Client: My target is CDP-glucose 4,6-dehydratase from Candidatus Accumulibacter, possibly just one domain, and my binder is a nanobody.

Target: MEELVIQPAFWKDRRVLLTGHTGFKGSWLAMWLQSMGARVVGYALPPSTQPNLFELAGLARQMVSILADIRDPERLRRAFTDHPPEVVFHLAAQARINLFCP

Starting design: EVQLVESGGGVVQPGGSLRLSCVASRIDFKYSLMAWYRQTPGNQRDWLATIAGNGNTAYADSVKGRFTVSRDNAKNTVYLQMNSLRPEDTALYYCRDDIGDYWGQGTLVTVSS

Predicted structure:
Amino acid sequence: MEELVIQPAFWKDRRVLLTGHTGFKGSWLAMWLQSMGARVVGYALPPSTQPNLFELAGLARQMVSILADIRDPERLRRAFTDHPPEVVFHLAAQARINLFCP
Amino acid sequence: EVQLVESGGGVVQPGGSLRLSCVASRIDFKYSLMAWYRQTPGNQRDWLATIAGNGNTAYADSVKGRFTVSRDNAKNTVYLQMNSLRPEDTALYYCRDDIGDYWGQGTLVTVSS
């Protein structure tokens, strides 16, 4: 048996930009990263479903949440400039292609 | 291999309470994102509640105020305290590791008079 070691210490104070944080998958990824101490900045359109995990978990009060369109290149570039990430999770394109959360 | 084992299901009268448990093995439990779902025959699994390793929680509106999710990291266990149970809460209840995408086998809750 081979054990995969996840290093939570890697995520402590890690600057993360997460596109698609208002989708179901993005919301539990944000919750998970925050639980390990990451400094998560989200960039996405407002949540498109009701109910949605983003609102139910109160994530807007817990993280930097930028409600904007990934197809706006100037706004996206400014998000990177204002909140320079060390790690980027790009889920917004997946959420647009897939209309349901797993 | 990862295993999630639910327990605590049973038959209870309307207005009653049950506490479900889910014991996880072979995962890094204290950093997991654990959740409860339920399913009635012919329907999709419905999300009920989520709890992160830091204790942050979220609840579906249908159970908010009646159900409480909690965790004991020393026991690798997540709980669902279910109060004020109604017949429509009758279902098979599943524990899930949302990040790892592992499911338990389920524990049956029946609420009937």

How does it sit?

Consultant: Every structure and effect here is predicted, and none rests on measurement. Numbering runs sequentially along each chain, without an antibody scheme.

The nanobody covers a largely hydrophobic, helical surface. In CDR1, Tyr31 lies against target Pro8 and Met36 and makes a backbone hydrogen bond to target Trp32, while Leu33 meets target Trp28 and Met31. Framework Trp47 covers target Phe24, Leu53 and Leu56. In CDR2, Thr50 touches target Met31, Asn54 target Ser35, and Ala58 target Leu56 and Ala57. In CDR3, Asp98 and Ile99 rest against target Trp28, with Ile99 also reaching target Trp32. This design is our initial template, against which a mutant is compared.

Client: Is binding gained or reduced with Arg26Lys, Tyr31Val and Asp98Gly?

Consultant: Gained, by prediction, so this mutant becomes the template. Position 26 in CDR1 has no lasting target contact either way, and Val31 preserves the tyrosine's contacts. Gly98 trades side-chain packing for a backbone hydrogen bond to target Trp28. Binder Leu33 gains target Trp32, and binder Ala35 and Thr50 gain Trp28, though Trp47 loses target Phe24 and Ile99 loses Trp28. Removing a charge beside an aromatic ring may help, but no single mutation can be credited.

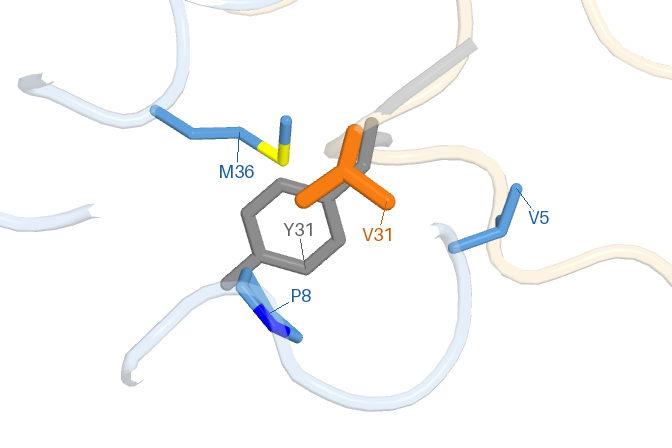
Tyr31Val with target Val5, Pro8 and Met36, showing the old side chain in gray, the new in orange and target residues in blue. Here and below, any dashes link polar atoms that lie close in one sampled model; the description keeps to bonds found in a majority of the models.

Client: Before I order Val31Tyr, Leu33Met and Asn56Pro, do they hurt binding?

Consultant: Yes, predicted binding suffers badly, and no reliable pose emerges. Tyrosine is already accommodated at 31 in the starting design, so I suspect the others more. Methionine changes the shape facing target Trp28, Met31 and Trp32, while proline cannot supply the hydrogen bond from CDR2's Asn56 to target Gln62.

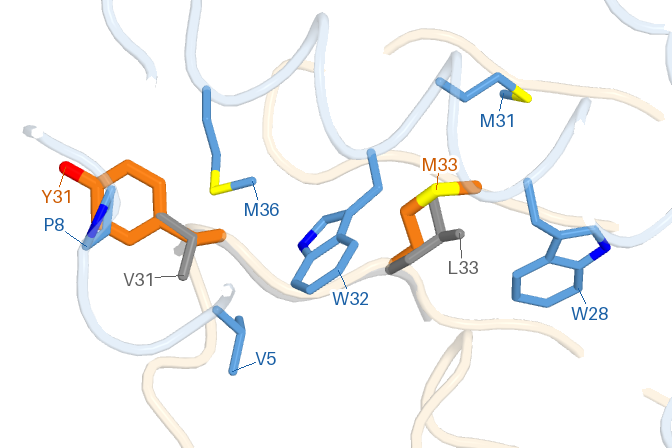
Val31Tyr and Leu33Met with target Val5, Pro8, Trp28, Met31, Trp32 and Met36.

Client: Where does Gly53Tyr with Tyr59Gly and Arg96Lys stand relative to the template?

Consultant: Far behind in predicted binding, with no trustworthy placement. In the template, CDR2's Gly53 and Tyr59 only graze target Ser35 and Leu56, respectively, and CDR3's Arg96 grazes target Trp28. Such light contacts explain little; altered loop shapes are one possibility.

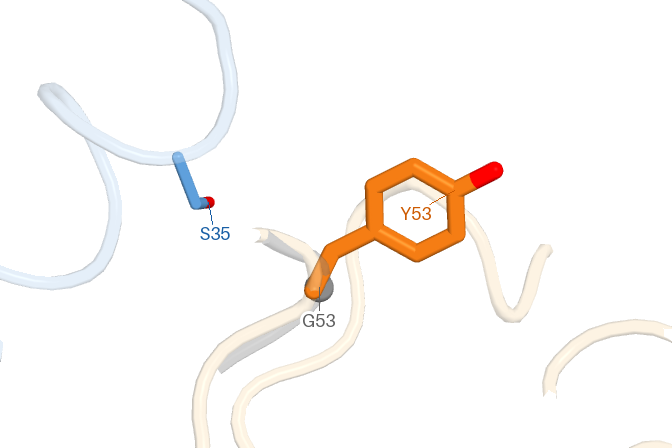
Gly53Tyr beside target Ser35.

Client: Is Asn56Gln with Ile99Val harmful or helpful?

Consultant: Harmful, the predictions suggest. The longer Gln56 keeps the hydrogen bond to target Gln62, adds one to the backbone of target Ala57, and reaches target Met31. Val99 still touches target Trp32, but binder Gly98 loses its bond to target Trp28. Shortening residue 99 may loosen CDR3 enough to outweigh the added contacts.

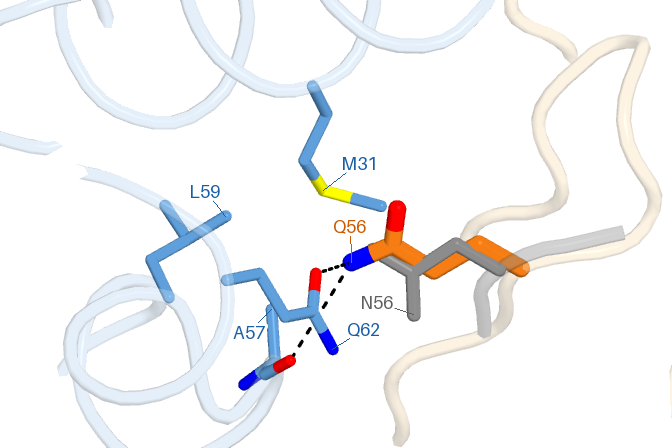
Asn56Gln with target Met31, Ala57, Leu59 and Gln62.

Client: Is Arg96Met expected to keep, gain or lose binding?

Consultant: Likely to lose a great deal, and the complex cannot be modelled with confidence. Arg96 only brushes target Trp28, so direct contact hardly accounts for this. Its charged, hydrogen-bonding tip may help organize CDR3, which methionine could not do in the same way.

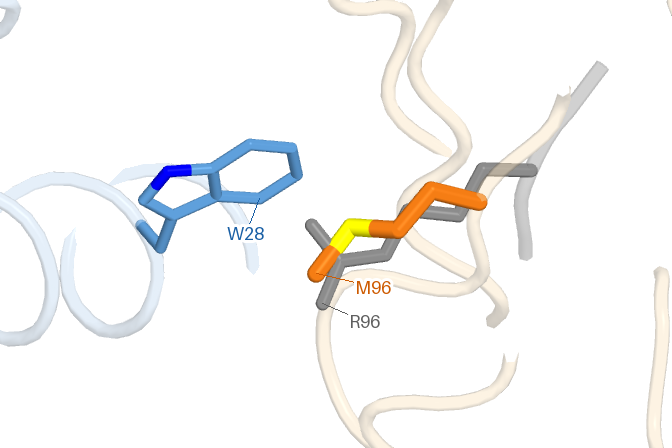
Arg96Met beside target Trp28.

Client: If the binder carries Thr50Val, does binding get stronger?

Consultant: Yes, it is predicted to strengthen, and this becomes the template. Both residues lie against target Trp28 and Met31. Valine keeps threonine's branched shape but replaces its hydroxyl with a methyl, which probably suits these nonpolar neighbors better. Binder Asn56 also gains contact with target Met31.

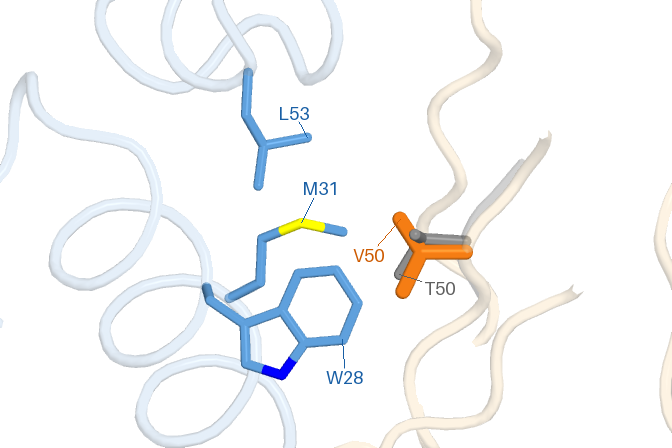
Thr50Val with target Trp28, Met31 and Leu53.

Client: Is binding gained or reduced with Ala52Pro?

Consultant: Reduced, in the prediction. CDR2's Ala52 just skims target Met31 and Ser35. Proline presses more firmly against Met31, but binder Asn56 loses its own contact with that residue. The rigid ring may reshape the loop, so one closer contact need not improve the whole interface.

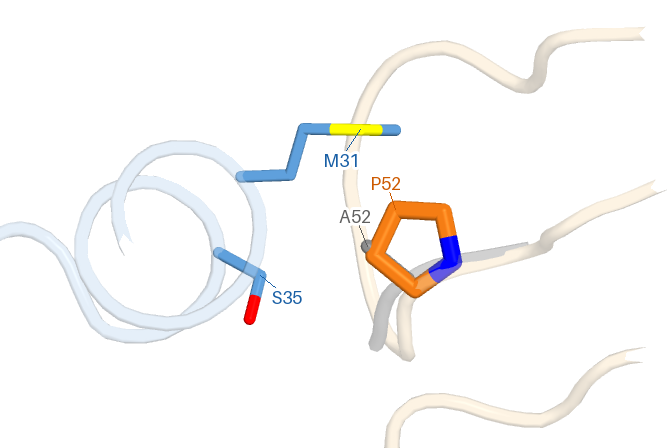
Ala52Pro with target Met31 and Ser35.

Client: Before I order Ala52Met with Ala58Gly, does that hurt binding?

Consultant: Yes, computed binding falls sharply, leaving no dependable pose. Methionine may be too bulky for the space near target Met31 and Ser35, while glycine removes the methyl facing target Leu56 and Ala57. Either could be responsible.

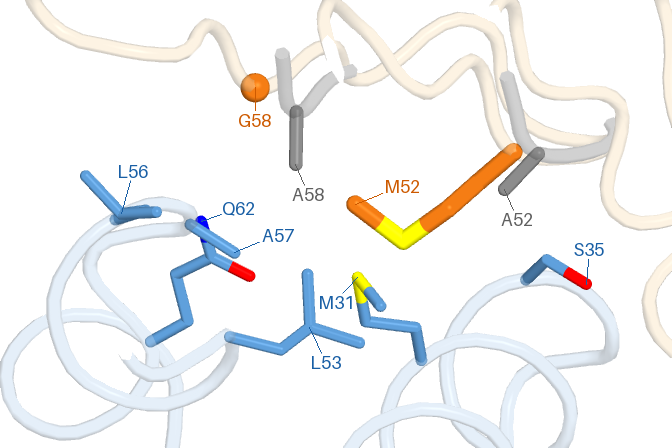
Ala58Gly and Ala52Met with target Met31, Ser35, Leu53, Leu56, Ala57 and Gln62.

Client: Where does Tyr59Ala with Arg96Gly stand against the template?

Consultant: Far behind, as predicted binding goes. Ala59 still brushes target Leu56, as the tyrosine does, while Gly96 gives up arginine's faint contact with target Trp28. That is little change for so large a loss. Together with Arg96Met, it suggests a structural role for the arginine, although losing the tyrosine could also matter.

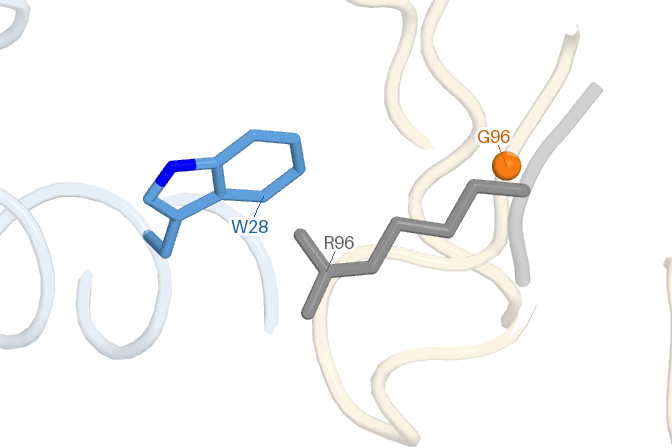
Arg96Gly beside target Trp28.

Client: Are Asp28Tyr, Leu33Tyr and Gly98Leu together harmful or helpful?

Consultant: Very harmful, apparently; the prediction finds no convincing arrangement. In the template, CDR1's Asp28 grazes target Pro8, binder Leu33 fits against target Trp28 and Trp32, and Gly98 bonds to that same Trp28. Enlarging both 33 and 98 may overcrowd the space around the tryptophans.

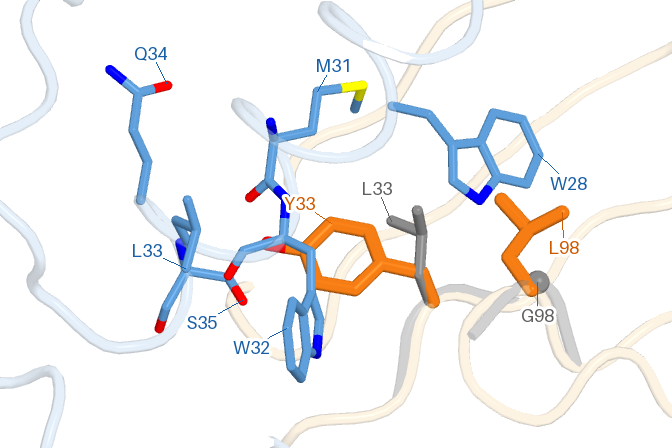
Leu33Tyr and Gly98Leu, overlaid on the earlier design's pose, with target Trp28, Met31, Trp32, Leu33, Gln34 and Ser35.

Client: Should Leu33Ile with Asn54Thr keep, gain or lose binding?

Consultant: It is expected to lose heavily, with its position on the target left uncertain. Both mutations move branching closer to the backbone. That could spoil binder Leu33's fit against target Trp28 and Trp32 despite the similar hydrophobicity, or disturb the loop where Asn54 meets target Ser35.

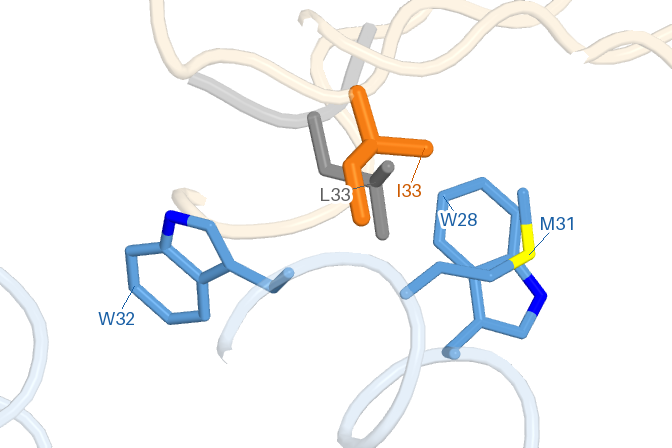
Leu33Ile with target Trp28, Met31 and Trp32.

Client: With Leu33Tyr and Gly98Phe, does binding get stronger?

Consultant: No, it is predicted to weaken greatly, and no credible pose remains. These rings replace a leucine and a glycine that both contact target Trp28. Aromatic residues can stack with tryptophan, but need room to do so. Leu33Tyr appears in both this mutant and the Gly98Leu one, so bulk at 98 cannot be blamed separately.

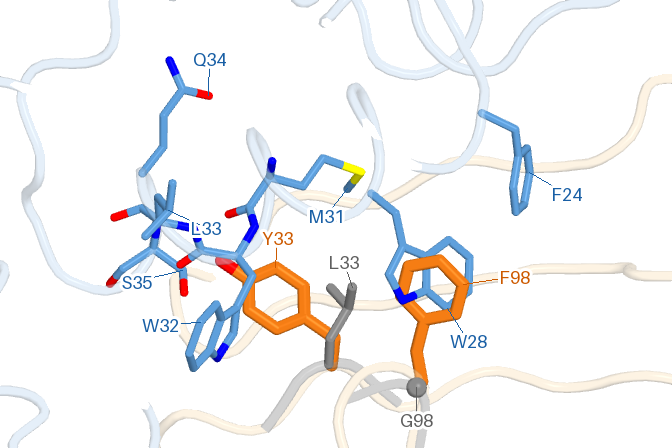
Leu33Tyr and Gly98Phe, overlaid on the earlier design's pose, with target Phe24, Trp28, Met31, Trp32, Leu33, Gln34 and Ser35.

Client: Is binding gained or reduced with Tyr59Ile and Ile99Glu?

Consultant: Greatly reduced in the prediction, which settles on no reliable complex. Tyr59 has only a glancing contact with target Leu56, whereas Ile99 sits against target Trp32. Putting a carboxylate against that ring is plausibly costly, though the two mutations are not separated.

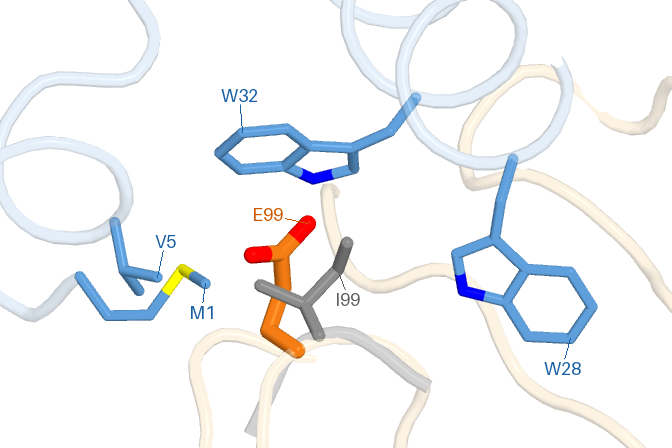
Ile99Glu, overlaid on the earlier design's pose, with target Met1, Val5, Trp28 and Trp32.

Client: Before I order Ile99Asn alone, does it hurt binding?

Consultant: Yes, predicted binding suffers severely, and the pose becomes unreliable. This isolates position 99. Asparagine is uncharged but polar, so the likely problem is losing isoleucine's hydrophobic surface against target Trp32. That also fits the glutamate mutant and the milder loss in the valine mutant.

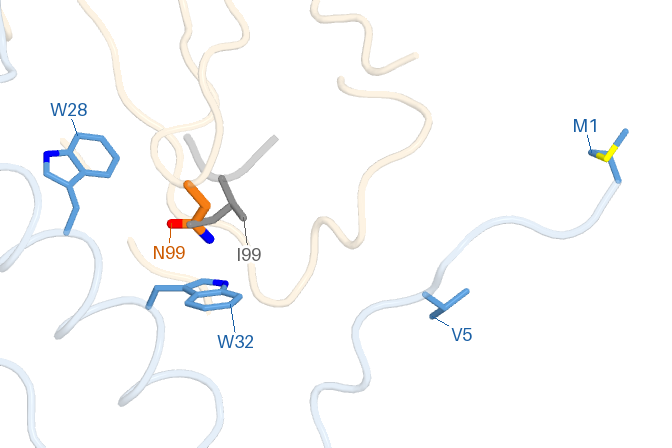
Ile99Asn with target Met1, Val5, Trp28 and Trp32.

Client: Where does Asn56Arg with Gly98Ile stand against the template?

Consultant: Ahead in predicted binding, so it takes over as template. Arg56 retains asparagine's contact with target Met31 and hydrogen bond to target Gln62. It also lies along Gln62 and adds hydrogen bonds to target Gln34 and the backbone of target Ala57. Ile98 exchanges glycine's backbone bond for nonpolar contact with target Trp28, while binder Ala58 loses target Leu56. Arginine's reach and isoleucine's hydrophobicity both seem well matched, but their contributions cannot be separated.

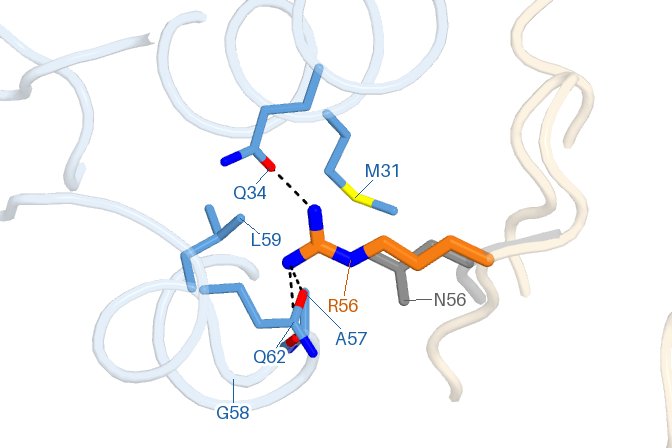
Asn56Arg with target Met31, Gln34, Ala57, Gly58, Leu59 and Gln62.

Client: Are Val50Ile, Gly53Leu and Ile99Leu harmful or helpful?

Consultant: Very harmful, by prediction, with no clear binding pose. Isoleucine adds bulk where Val50 meets target Trp28 and Met31, leucine replaces a flexible glycine near target Ser35, and Leu99 changes the branching against target Trp32. All are hydrophobic, so shape may be the difficulty, though the culprit is unclear.

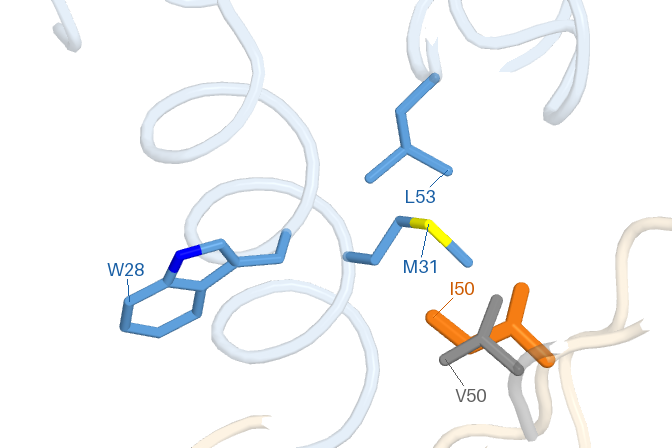
Val50Ile with target Trp28, Met31 and Leu53.

Client: Should Leu33Arg, Ile98Val and Ile99Leu keep, gain or lose binding?

Consultant: They are likely to lose much of it, and the modelled placement is untrustworthy. Arg33 brings a charge to where leucine meets target Trp28 and Trp32. Val98 offers Trp28 less surface, and Leu99 reshapes the contact with Trp32. I suspect the charge, but Ile99Leu also appears in the previous mutant.

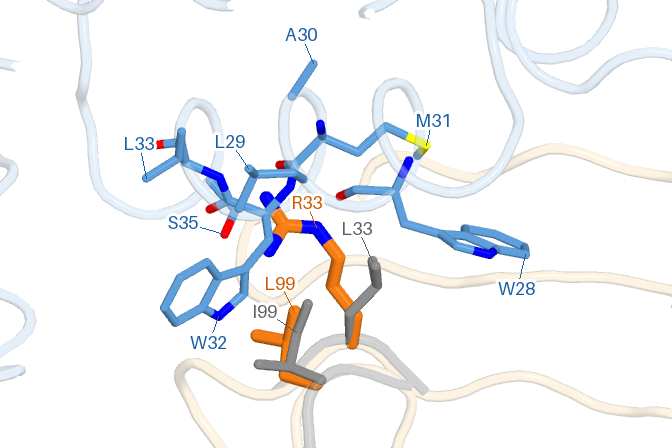
Leu33Arg and Ile99Leu, overlaid on the earlier design's pose, with target Trp28, Leu29, Ala30, Met31, Trp32, Leu33 and Ser35.

Client: Which design comes out best overall?

Consultant: The template carrying Arg26Lys, Tyr31Val, Thr50Val, Asn56Arg and Asp98Ile relative to the start. Its predicted binding is far better than the starting design's, with moderate confidence in the interface.

Final design: EVQLVESGGGVVQPGGSLRLSCVASKIDFKVSLMAWYRQTPGNQRDWLAVIAGNGRTAYADSVKGRFTVSRDNAKNTVYLQMNSLRPEDTALYYCRDIIGDYWGQGTLVTVSS

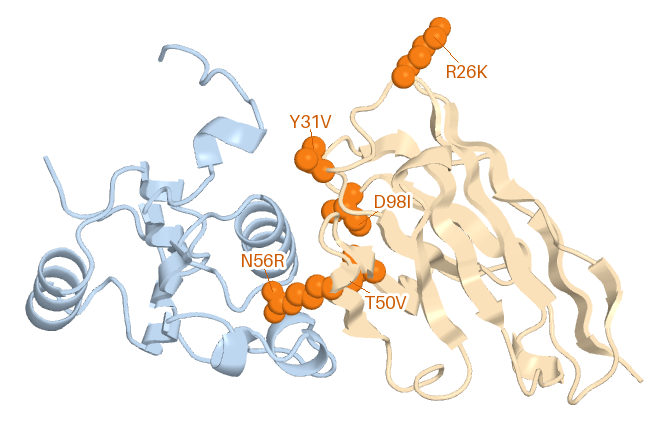
The whole final complex, with the target pale blue, the binder pale orange and side chains differing from the start as orange spheres.

Client: What does this target want from a binder?

Consultant: The predictions favor closely fitted aliphatic side chains around target Trp28, Met31 and Trp32: binder Leu33, Val50, Ile98 and Ile99. Evidence is clearest at 50 and 99, where single mutations favor nonpolar over polar residues. Binder Val31 covers target Pro8 and Met36, and Trp47 spans target Trp28, Leu53 and Leu56. Alongside, they favor a long hydrogen-bond donor, Arg56, reaching target Gln34, Gln62 and the Ala57 backbone, with binder Asn54 against target Ser35 and Ala58 against target Ala57.

They also favor keeping binder Arg96 and Ala52 despite their light contacts, and avoiding proline at 52 or polar residues at 99. Every mutant replacing binder Leu33, Gly53 or Tyr59 fares much worse, but always with other mutations present, so leaving those three alone is a more tentative recommendation.